# Substitutions in a nanobody against a Vibrio cupin domain-containing protein

Target, a cupin domain-containing protein from Vibrio: MNKHITMHLDNLTSYLKDKPSAEFEPLGFKGWRGRAVEASGLFTFMFDIAPDSEPYPLHTDHSAWLAYVIKGSGTLLGGTEPEDVTCEAKFQAGDYITFDPSTPHAWRNDKVSTQILFMKVA

Starting nanobody, numbered sequentially along the chain: QVQLVESGGGVVQAGGSLRLSCAASGSISGIFLRAWYRQAPGNVRRLVAAIIIPMGGTNYEDSVRGRFTISRDNAENTVSLQMNSLKPEDTAIYYCNVIYYDSSTRKTERSWGQGTQVTVSS

Co-folded model of the target and the binder:
């Protein structure tokens, strides 16, 4: 299924090594699955979000994150409290999203299957 | 591997409060989900609350929503469950749980604590 392919160097000759990648795991919330891979000084986390998923409330994280929307669409919400949405932006497959450290955000699904890859320095 | 140590269980009167704590040690950099489960006598182990660590989203079982709060302390790598307005039906063994990526094995792993008893008397 999914692979984790690594290109290696040995005695000035490159070679390939592949192994099964981590599978998506249920996260304990309706419609949310995730998987993580840590390699090359990066931590990555991918959400797989079903159309009928539970809401993702306003939250923040200490790390800066870069995200890329692999498929699906939705609305990114900004604010300081759950009831205090001060800005929003639509996103779709192909979009990048960056989060400065400790930036509050939430999002609203368009009730479509959505996958978003999140990345940060490990 | 990740090791978990739970604390804070005990006996409390209905309407009272308890705070459970779970400290993680070992290969903790890959943790992406931390959760509390509980198991009442004669029942299966069920999710109570969870936090998705890299991004901080939280969710709760319906029967505890508004009464229990899961939180994390990144500096101590500790996750806590504040349990308020306790009811006799909250009586159970509470288990700390993590899901993490182990970069050395390239596998997703799950670890459980030993459990801590919470007993709520009428």
């Amino acid at each position: 299924m999914n692979k984790h392919i690594t290109m290696h160097l040995d005695n000035l000759t490159s070679y390939l090594k592949d192994k099964p990648s981590a599978e998506f795991e249920p996260l304990g919330f309706k419609g949310w699955r995730g998987r993580a891979v840590e390699a090359s000084g990066l931590f990555t986390f991918m959400f797989d979000i079903a159309p009928d998923s539970e809401p993702y409330p306003l939250h923040t994280d200490h790390s800066a994150w870069l995200a890329y929307v692999i498929k699906g669409s939705g609305t990114l919400l900004g604010g300081t409290e759950p009831e205090d949405v001060t800005c929003e932006a639509k996103f779709q497959a192909g979009d990048y999203i960056t989060f400065d450290p400790s930036t509050p955000h939430a999002w609203r699904n368009d009730k479509v299957s959505t996958q978003i890859l999140f990345m940060k320095v490990a | 591997q990740v090791q978990l140590v739970e604390s804070g269980g005990g006996v409390v009167q209905a309407g009272g409060s308890l705070r459970l704590s779970c400290a993680a040690s070992g290969s903790i950099s890959g943790i992406f989900l931390r959760a509390w489960y509980r198991q009442a006598p004669g029942n299966v182990r069920r999710l109570v609350a969870a936090i998705i660590i890299p991004m901080g989203g939280t969710n709760y079982e319906d029967s505890v929503r508004g009464r229990f709060t899961i939180s994390r302390d990144n500096a101590e790598n500790t996750v806590s469950l504040q349990m308020n307005s306790l009811k006799p039906e909250d009586t159970a063994i509470y288990y700390c749980n993590v899901i993490y990526y182990d970069s050395s094995t390239r596998k997703t792993e799950r670890s459980w604590g030993q459990g801590t008893q919470v007993t709520v008397s009428s």

All structures, and all verdicts on binding, were computed rather than measured.

## p.Gly30His, p.Pro54Leu, p.Met55Trp and p.Asn59Tyr

Predicted affinity fell relative to the starting design, which remained the reference. Binder Met55 had rested against target Phe47, Trp65 and Phe118, with binder Pro54 also on Trp65. Larger residues may have crowded this aromatic patch, but the mutant could not be placed reliably on the target.

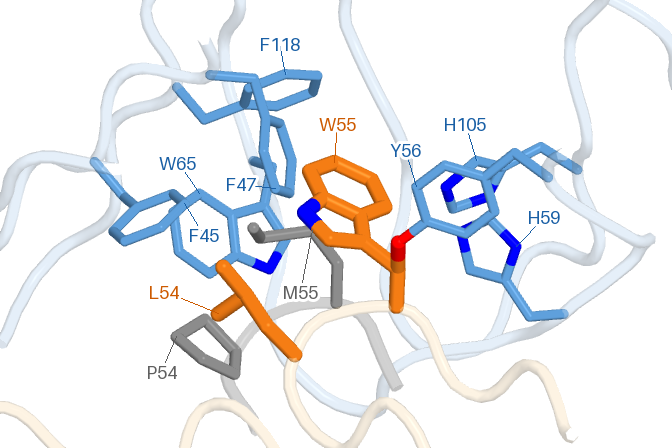
Binder p.Met55Trp and p.Pro54Leu near target Phe47, Trp65 and Phe118, with old side chains gray, new ones orange and target residues blue. In every panel, a dashed line is a polar contact in that particular model; some don't hold up in repeat predictions, and the text doesn't count them.

## p.Leu33Val, p.Ala50Arg, p.Thr58Ser and p.Thr108Arg

This mutant was inferior by the score and gave no dependable complex. Binder Ala50 had contacted target Phe29, where a long, charged arginine might fit poorly. Any attraction between binder Arg108 and target Glu25 was apparently insufficient to compensate.

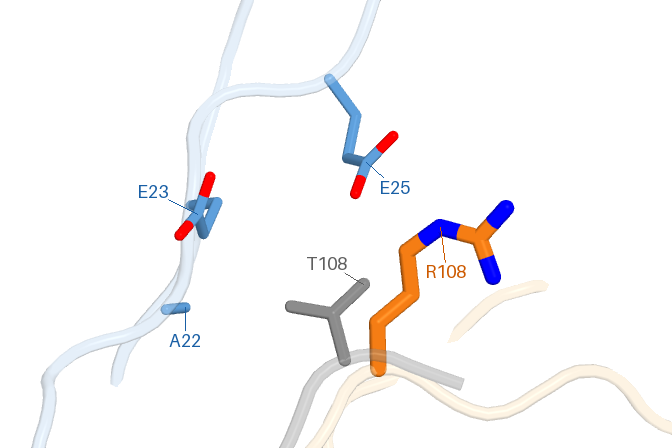
Binder p.Thr108Arg with target Ala22, Glu23 and Glu25.

## p.Leu33Lys and p.Tyr101Ile

The pair was predicted to be deleterious. Binder Leu33 had leaned on target Leu27, while binder Tyr101 covered target Ala22 and the strand from Ala36 to Glu38. Isoleucine may not replace that broad ring, although the new arrangement was uncertain.

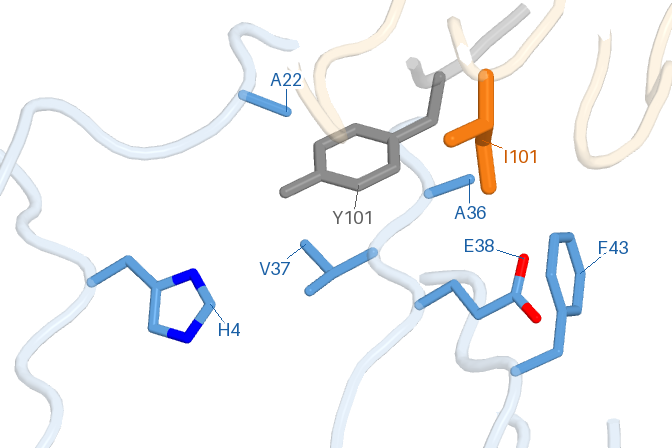
Binder p.Tyr101Ile with target Ala36, Val37 and Glu38.

## p.Gly30Ala, p.Phe32Arg, p.Leu33Val and p.Gly57Tyr

These substitutions were expected to hurt. Binder Phe32 had sat among target Leu27, Ala36 and Phe45, an oily setting in which burying arginine's charge would probably be costly. Without a trustworthy model, the other changes remained equally suspect.

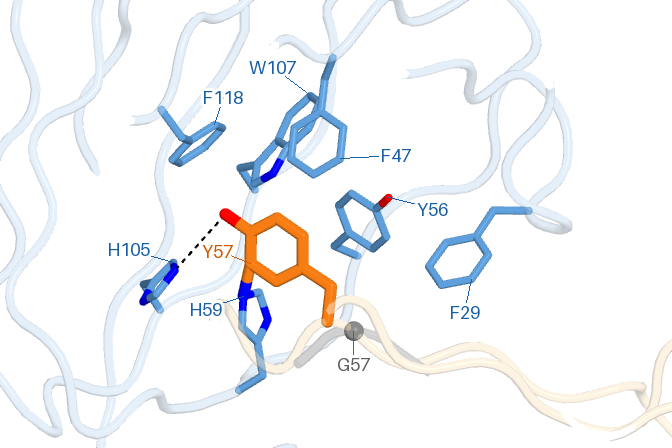
Binder p.Gly57Tyr with target Phe29, Tyr56 and His59.

## p.Ile99Lys and p.Thr108Asn

Predicted affinity rose, and this mutant became the reference. In the binder's CDR3 loop, Ile99 had only grazed target Pro26. Lys99 formed a salt bridge with target Glu25 and a hydrogen bond to the Pro26 backbone. Binder Thr108 had lain against Glu25, whereas Asn108 met target Ala22 and Arg35 and hydrogen-bonded to the backbone of target Ala36.

These polar pairings plausibly outweighed the lost contacts of binder Ala50 with target Phe29 and binder Ile52 with target Phe45. Neither substitution could be credited separately.

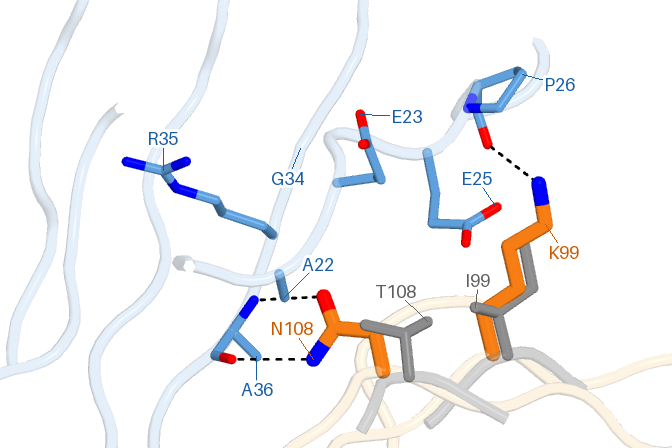
Binder p.Ile99Lys and p.Thr108Asn with target Glu25, Pro26, Arg35 and Ala36.

## p.Thr58Ile

The substitution was predicted to be neutral and was not kept. Threonine and isoleucine alike only brushed target Phe29 and Pro57, so extra hydrophobicity at this CDR2 position probably buried little.

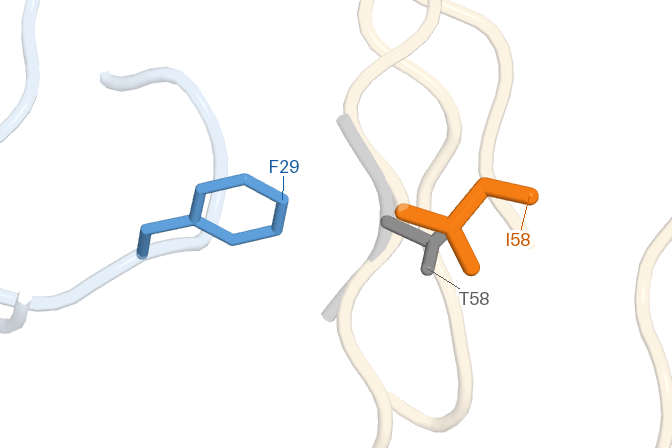
Binder p.Thr58Ile beside target Phe29.

## p.Phe32Leu

The result was a predicted loss. In the binder's CDR1 loop, leucine retained target Leu27 and Phe45 but no longer reached Glu25 or Ala36. Some CDR2 contacts also disappeared, though binder Gly30 gained a backbone hydrogen bond to target Glu38. This isolated change suggested that the ring's breadth mattered beyond simple hydrophobicity.

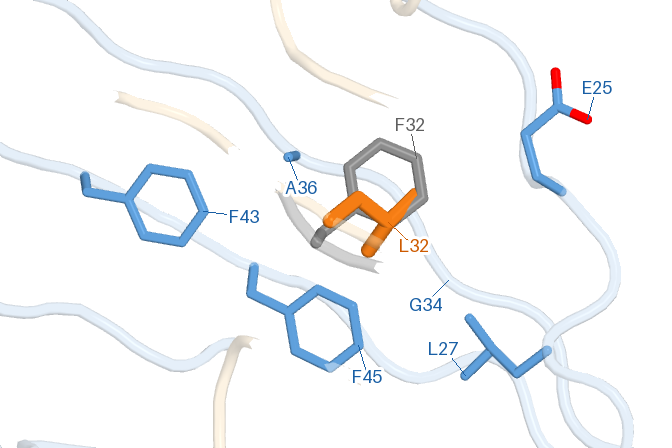
Binder p.Phe32Leu with target Glu25, Leu27, Ala36 and Phe45.

## p.Ile53Glu and p.Thr58His

Predicted affinity held about level, and the reference stayed. Both binder positions remained peripheral, 53 near target Asp61 and 58 near target Phe29 and Pro57. A new backbone hydrogen bond from binder Met55 to Asp61 may have offset the bond lost between binder Asn59 and target Glu54.

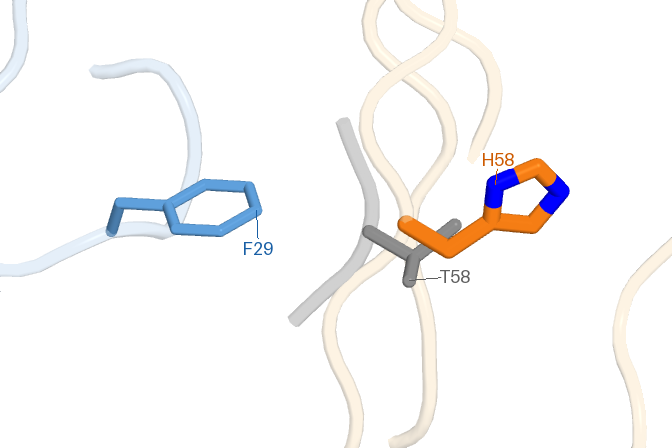
Binder p.Thr58His beside target Phe29.

## p.Phe32Val, p.Ala50Gly, p.Asn59Arg and p.Asn108Tyr

Predicted affinity fell sharply, and no credible complex emerged. The binder gave up the Phe32 ring along with asparagines that had hydrogen-bonded to the target backbone at Gly28 and Ala36. Disturbing all three binding loops together may explain the size of the drop.

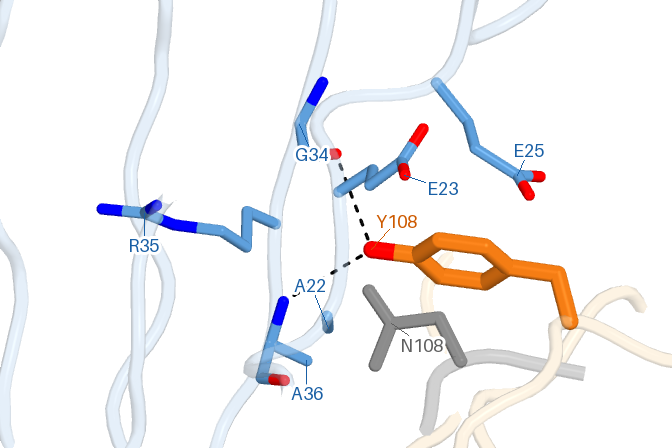
Binder p.Asn108Tyr with target Ala22, Arg35 and Ala36.

## p.Leu33Tyr, p.Ile52Phe, p.Gly56Glu and p.Gly57Ile

By the score, this mutant was inferior. Binder Ile52 had nestled among target Leu27, Phe29, Phe47 and Tyr56, and binder Gly57 had made a backbone hydrogen bond to Tyr56. Glycine permits tight turns and close approach, so added bulk may have distorted CDR2, but the model was too uncertain to tell.

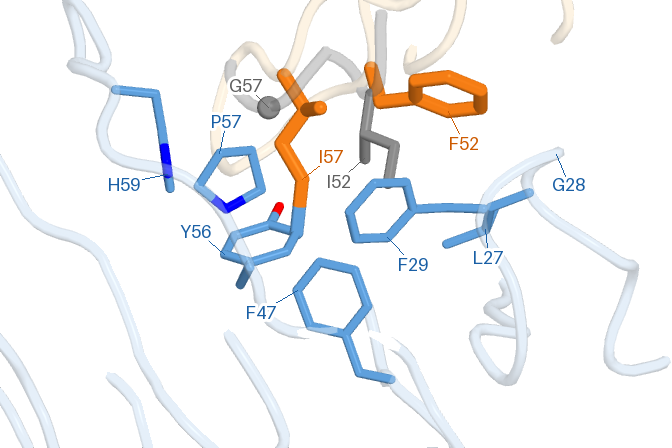
Binder p.Ile52Phe and p.Gly57Ile with target Leu27, Phe29, Phe47 and Tyr56.

## p.Gly57Tyr, p.Thr58Phe, p.Tyr101Lys and p.Arg106Tyr

A predicted loss followed, with the binding geometry unresolved. The binder lost Gly57, the Tyr101 ring that had covered target Ala36 to Glu38, and the Arg106 side chain, whose residue had hydrogen-bonded to target Thr6. Any of these could have contributed.

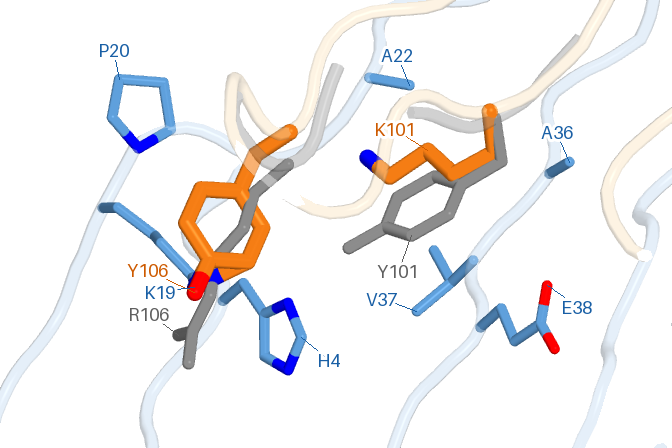
Binder p.Arg106Tyr and p.Tyr101Lys with target His4, Lys19, Val37 and Glu38.

## p.Gly30Pro, p.Phe32Val, p.Ala50Ile and p.Gly56Arg

This set was predicted to be strongly deleterious and yielded no reliable placement. Valine probably could not span target Leu27, Ala36 and Phe45 as binder Phe32 had. Replacing the flexible glycines, especially with proline, may also have strained the loops.

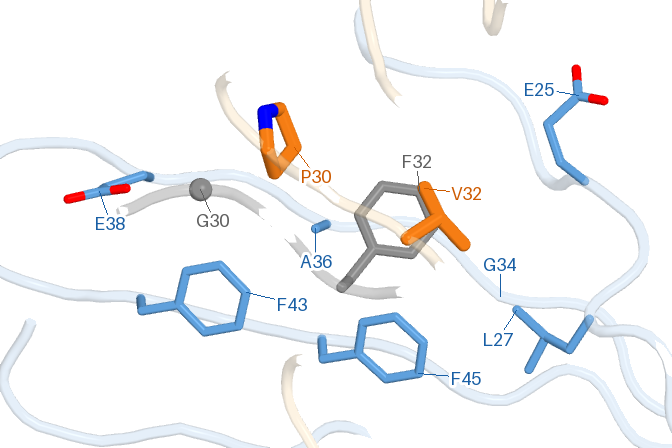
Binder p.Phe32Val and p.Gly30Pro with target Leu27, Ala36, Phe43 and Phe45.

## p.Pro54Val

Predicted affinity was essentially unchanged, so the reference kept proline. Valine, similarly compact and nonpolar, met the same target rings: Phe43, Phe45 and Trp65. A backbone hydrogen bond to target Tyr56 disappeared without evident cost.

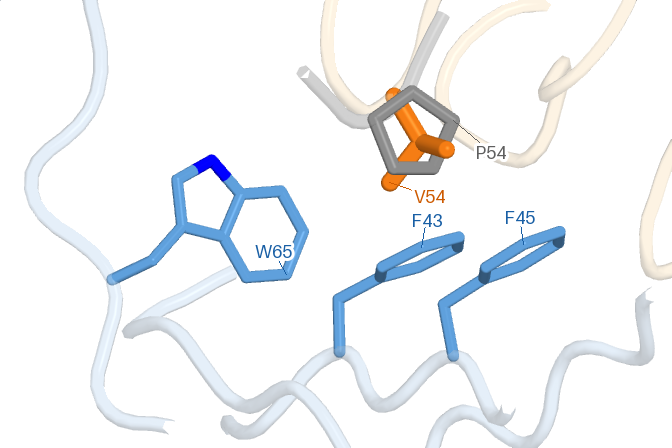
Binder p.Pro54Val with target Phe43, Phe45 and Trp65.

## p.Met55Ala and p.Asn59Phe

Together these were expected to hurt. Binder Met55 had reached into an aromatic pocket including target Phe47, Trp65, Phe99 and Phe118, whereas alanine touched only target Tyr56 and His59. Binder Phe59 still met target Phe29 but lacked asparagine's hydrogen bonds to target Gly28 and Glu54. The vacated pocket, the missing bonds or both could have been responsible.

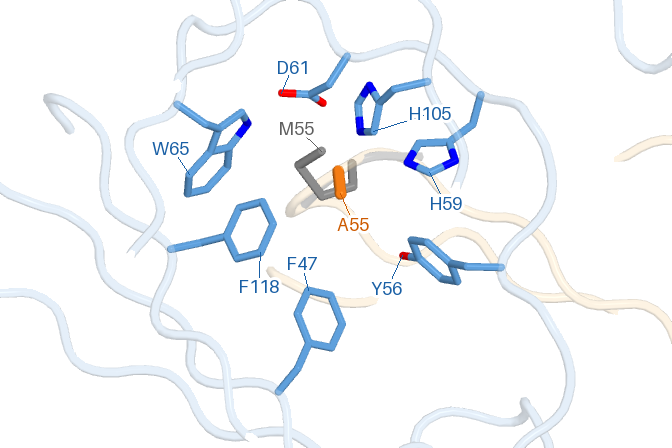
Binder p.Met55Ala with target Phe47, His59, Trp65 and Phe118.

## p.Leu33Asn

This substitution brought a predicted gain and entered the reference. Binder Asn33 stayed against target Leu27 and added a hydrogen bond to its backbone, the likeliest source of the benefit. Even a hydrophobic residue offers polar main-chain partners. Elsewhere, binder Arg106 moved clear of the like-charged target Lys19, while binder Lys99 lost its salt bridge to target Glu25.

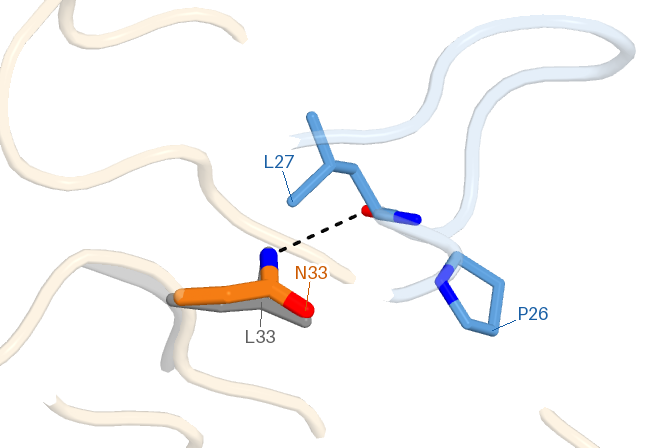
Binder p.Leu33Asn with target Pro26 and Leu27.

## p.Ile31Val, p.Gly57Ile, p.Arg106Lys and p.Asn108Glu

The mutant was far inferior by the score, and its position on the target was indeterminate. Binder Asn108 had hydrogen-bonded to the backbone of target Ala36. Glutamate lacks the amide donor and might also be repelled by target Glu23 and Glu25, though losing binder Gly57 was another possible cause.

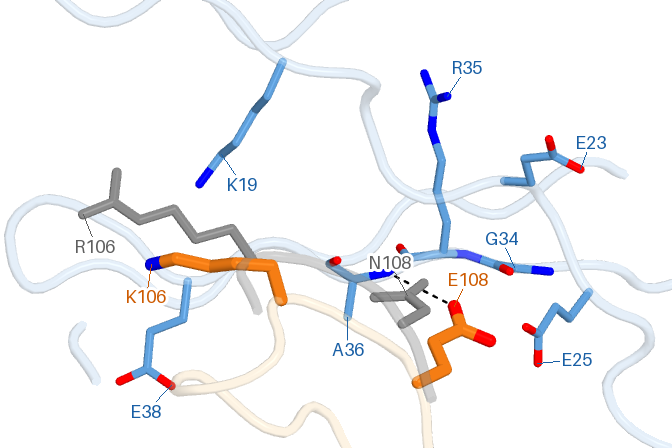
Binder p.Asn108Glu and p.Arg106Lys with target Lys19, Glu23, Glu25 and Ala36.

## p.Thr58Ile and p.Lys107Arg

The pair was expected neither to help nor to hurt and was not carried forward. Binder Ile58 again skimmed target Phe29 and Pro57. Binder Lys107 had lacked a consistent partner, and arginine only just reached target Lys19.

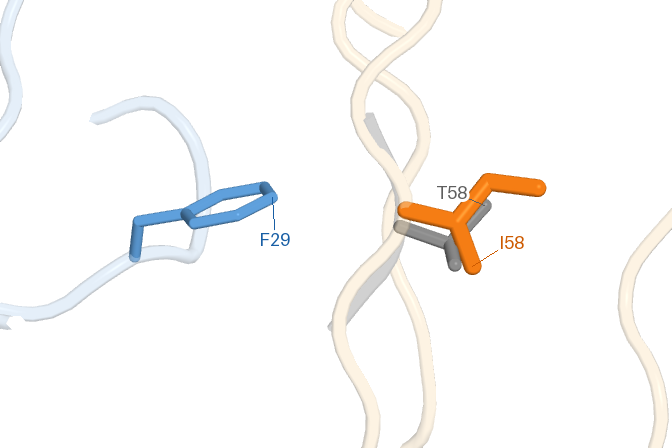
Binder p.Thr58Ile next to target Phe29.

## p.Ile28Thr, p.Ile52Met, p.Pro54Val and p.Arg110Asn

Predicted affinity rose greatly, and all four substitutions were kept. Binder Met52 retained target Leu27, Phe29 and Phe45 but gave up Phe47 and Tyr56, while binder Val54 kept proline's aromatic neighbors. At binder position 110, a hydrogen bond replaced the salt bridge to target Glu25, and position 28 had no persistent contact before or after.

Binder Asn108 gained packing against target Ala36, but other contacts were lost, so the interface did not explain so large a gain. Flexible methionine may have eased the fit. Only p.Pro54Val had been tried alone, with a neutral prediction on an earlier reference.

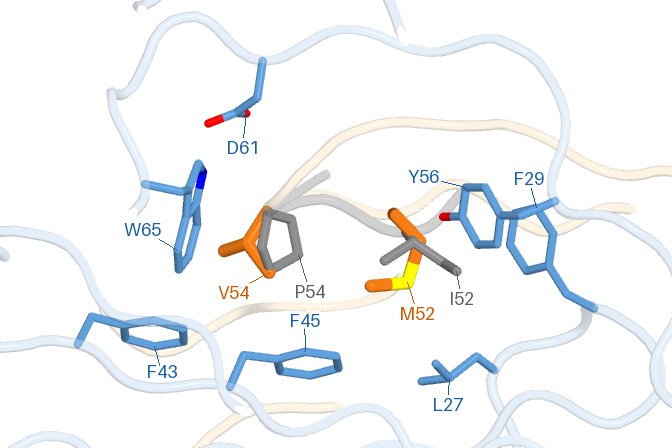
Binder p.Ile52Met and p.Pro54Val with target Leu27, Phe29, Phe45 and Trp65.

## What the predictions favor

The best design, far superior to the start by the score and modelled with a confident interface, carried p.Ile28Thr, p.Leu33Asn, p.Ile52Met, p.Pro54Val, p.Ile99Lys, p.Thr108Asn and p.Arg110Asn.

Its sequence: QVQLVESGGGVVQAGGSLRLSCAASGSTSGIFNRAWYRQAPGNVRRLVAAIMIVMGGTNYEDSVRGRFTISRDNAENTVSLQMNSLKPEDTAIYYCNVKYYDSSTRKNENSWGQGTQVTVSS

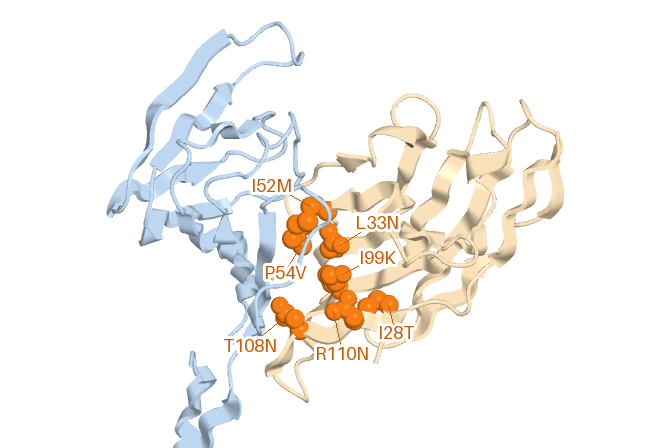
The final complex, with the target pale blue, the binder pale orange and side chains differing from the start as orange spheres.

The predictions favor a nonpolar center on the binder: a broad ring at 32 over target Leu27, Ala36 and Phe45, methionines at 52 and 55 against the target's aromatic residues, and compact valine or proline at 54. Binder Tyr101 covers the strand around target Val37.

Around that center, they favor polar side chains with specific partners. Binder asparagines 33, 59 and 108 bond to the target backbone at Leu27, Gly28 and Ala36, while binder Lys99 and Asn110 meet target Glu25. The changes tried at binder positions 53, 58 and 107 offered little.

The clearest thing to avoid is shrinking binder Phe32. On the weaker evidence of combined substitutions, the predictions also disfavor truncating or enlarging binder Met55, replacing Tyr101 or Asn108, and adding bulk at Ala50, Gly56 or Gly57.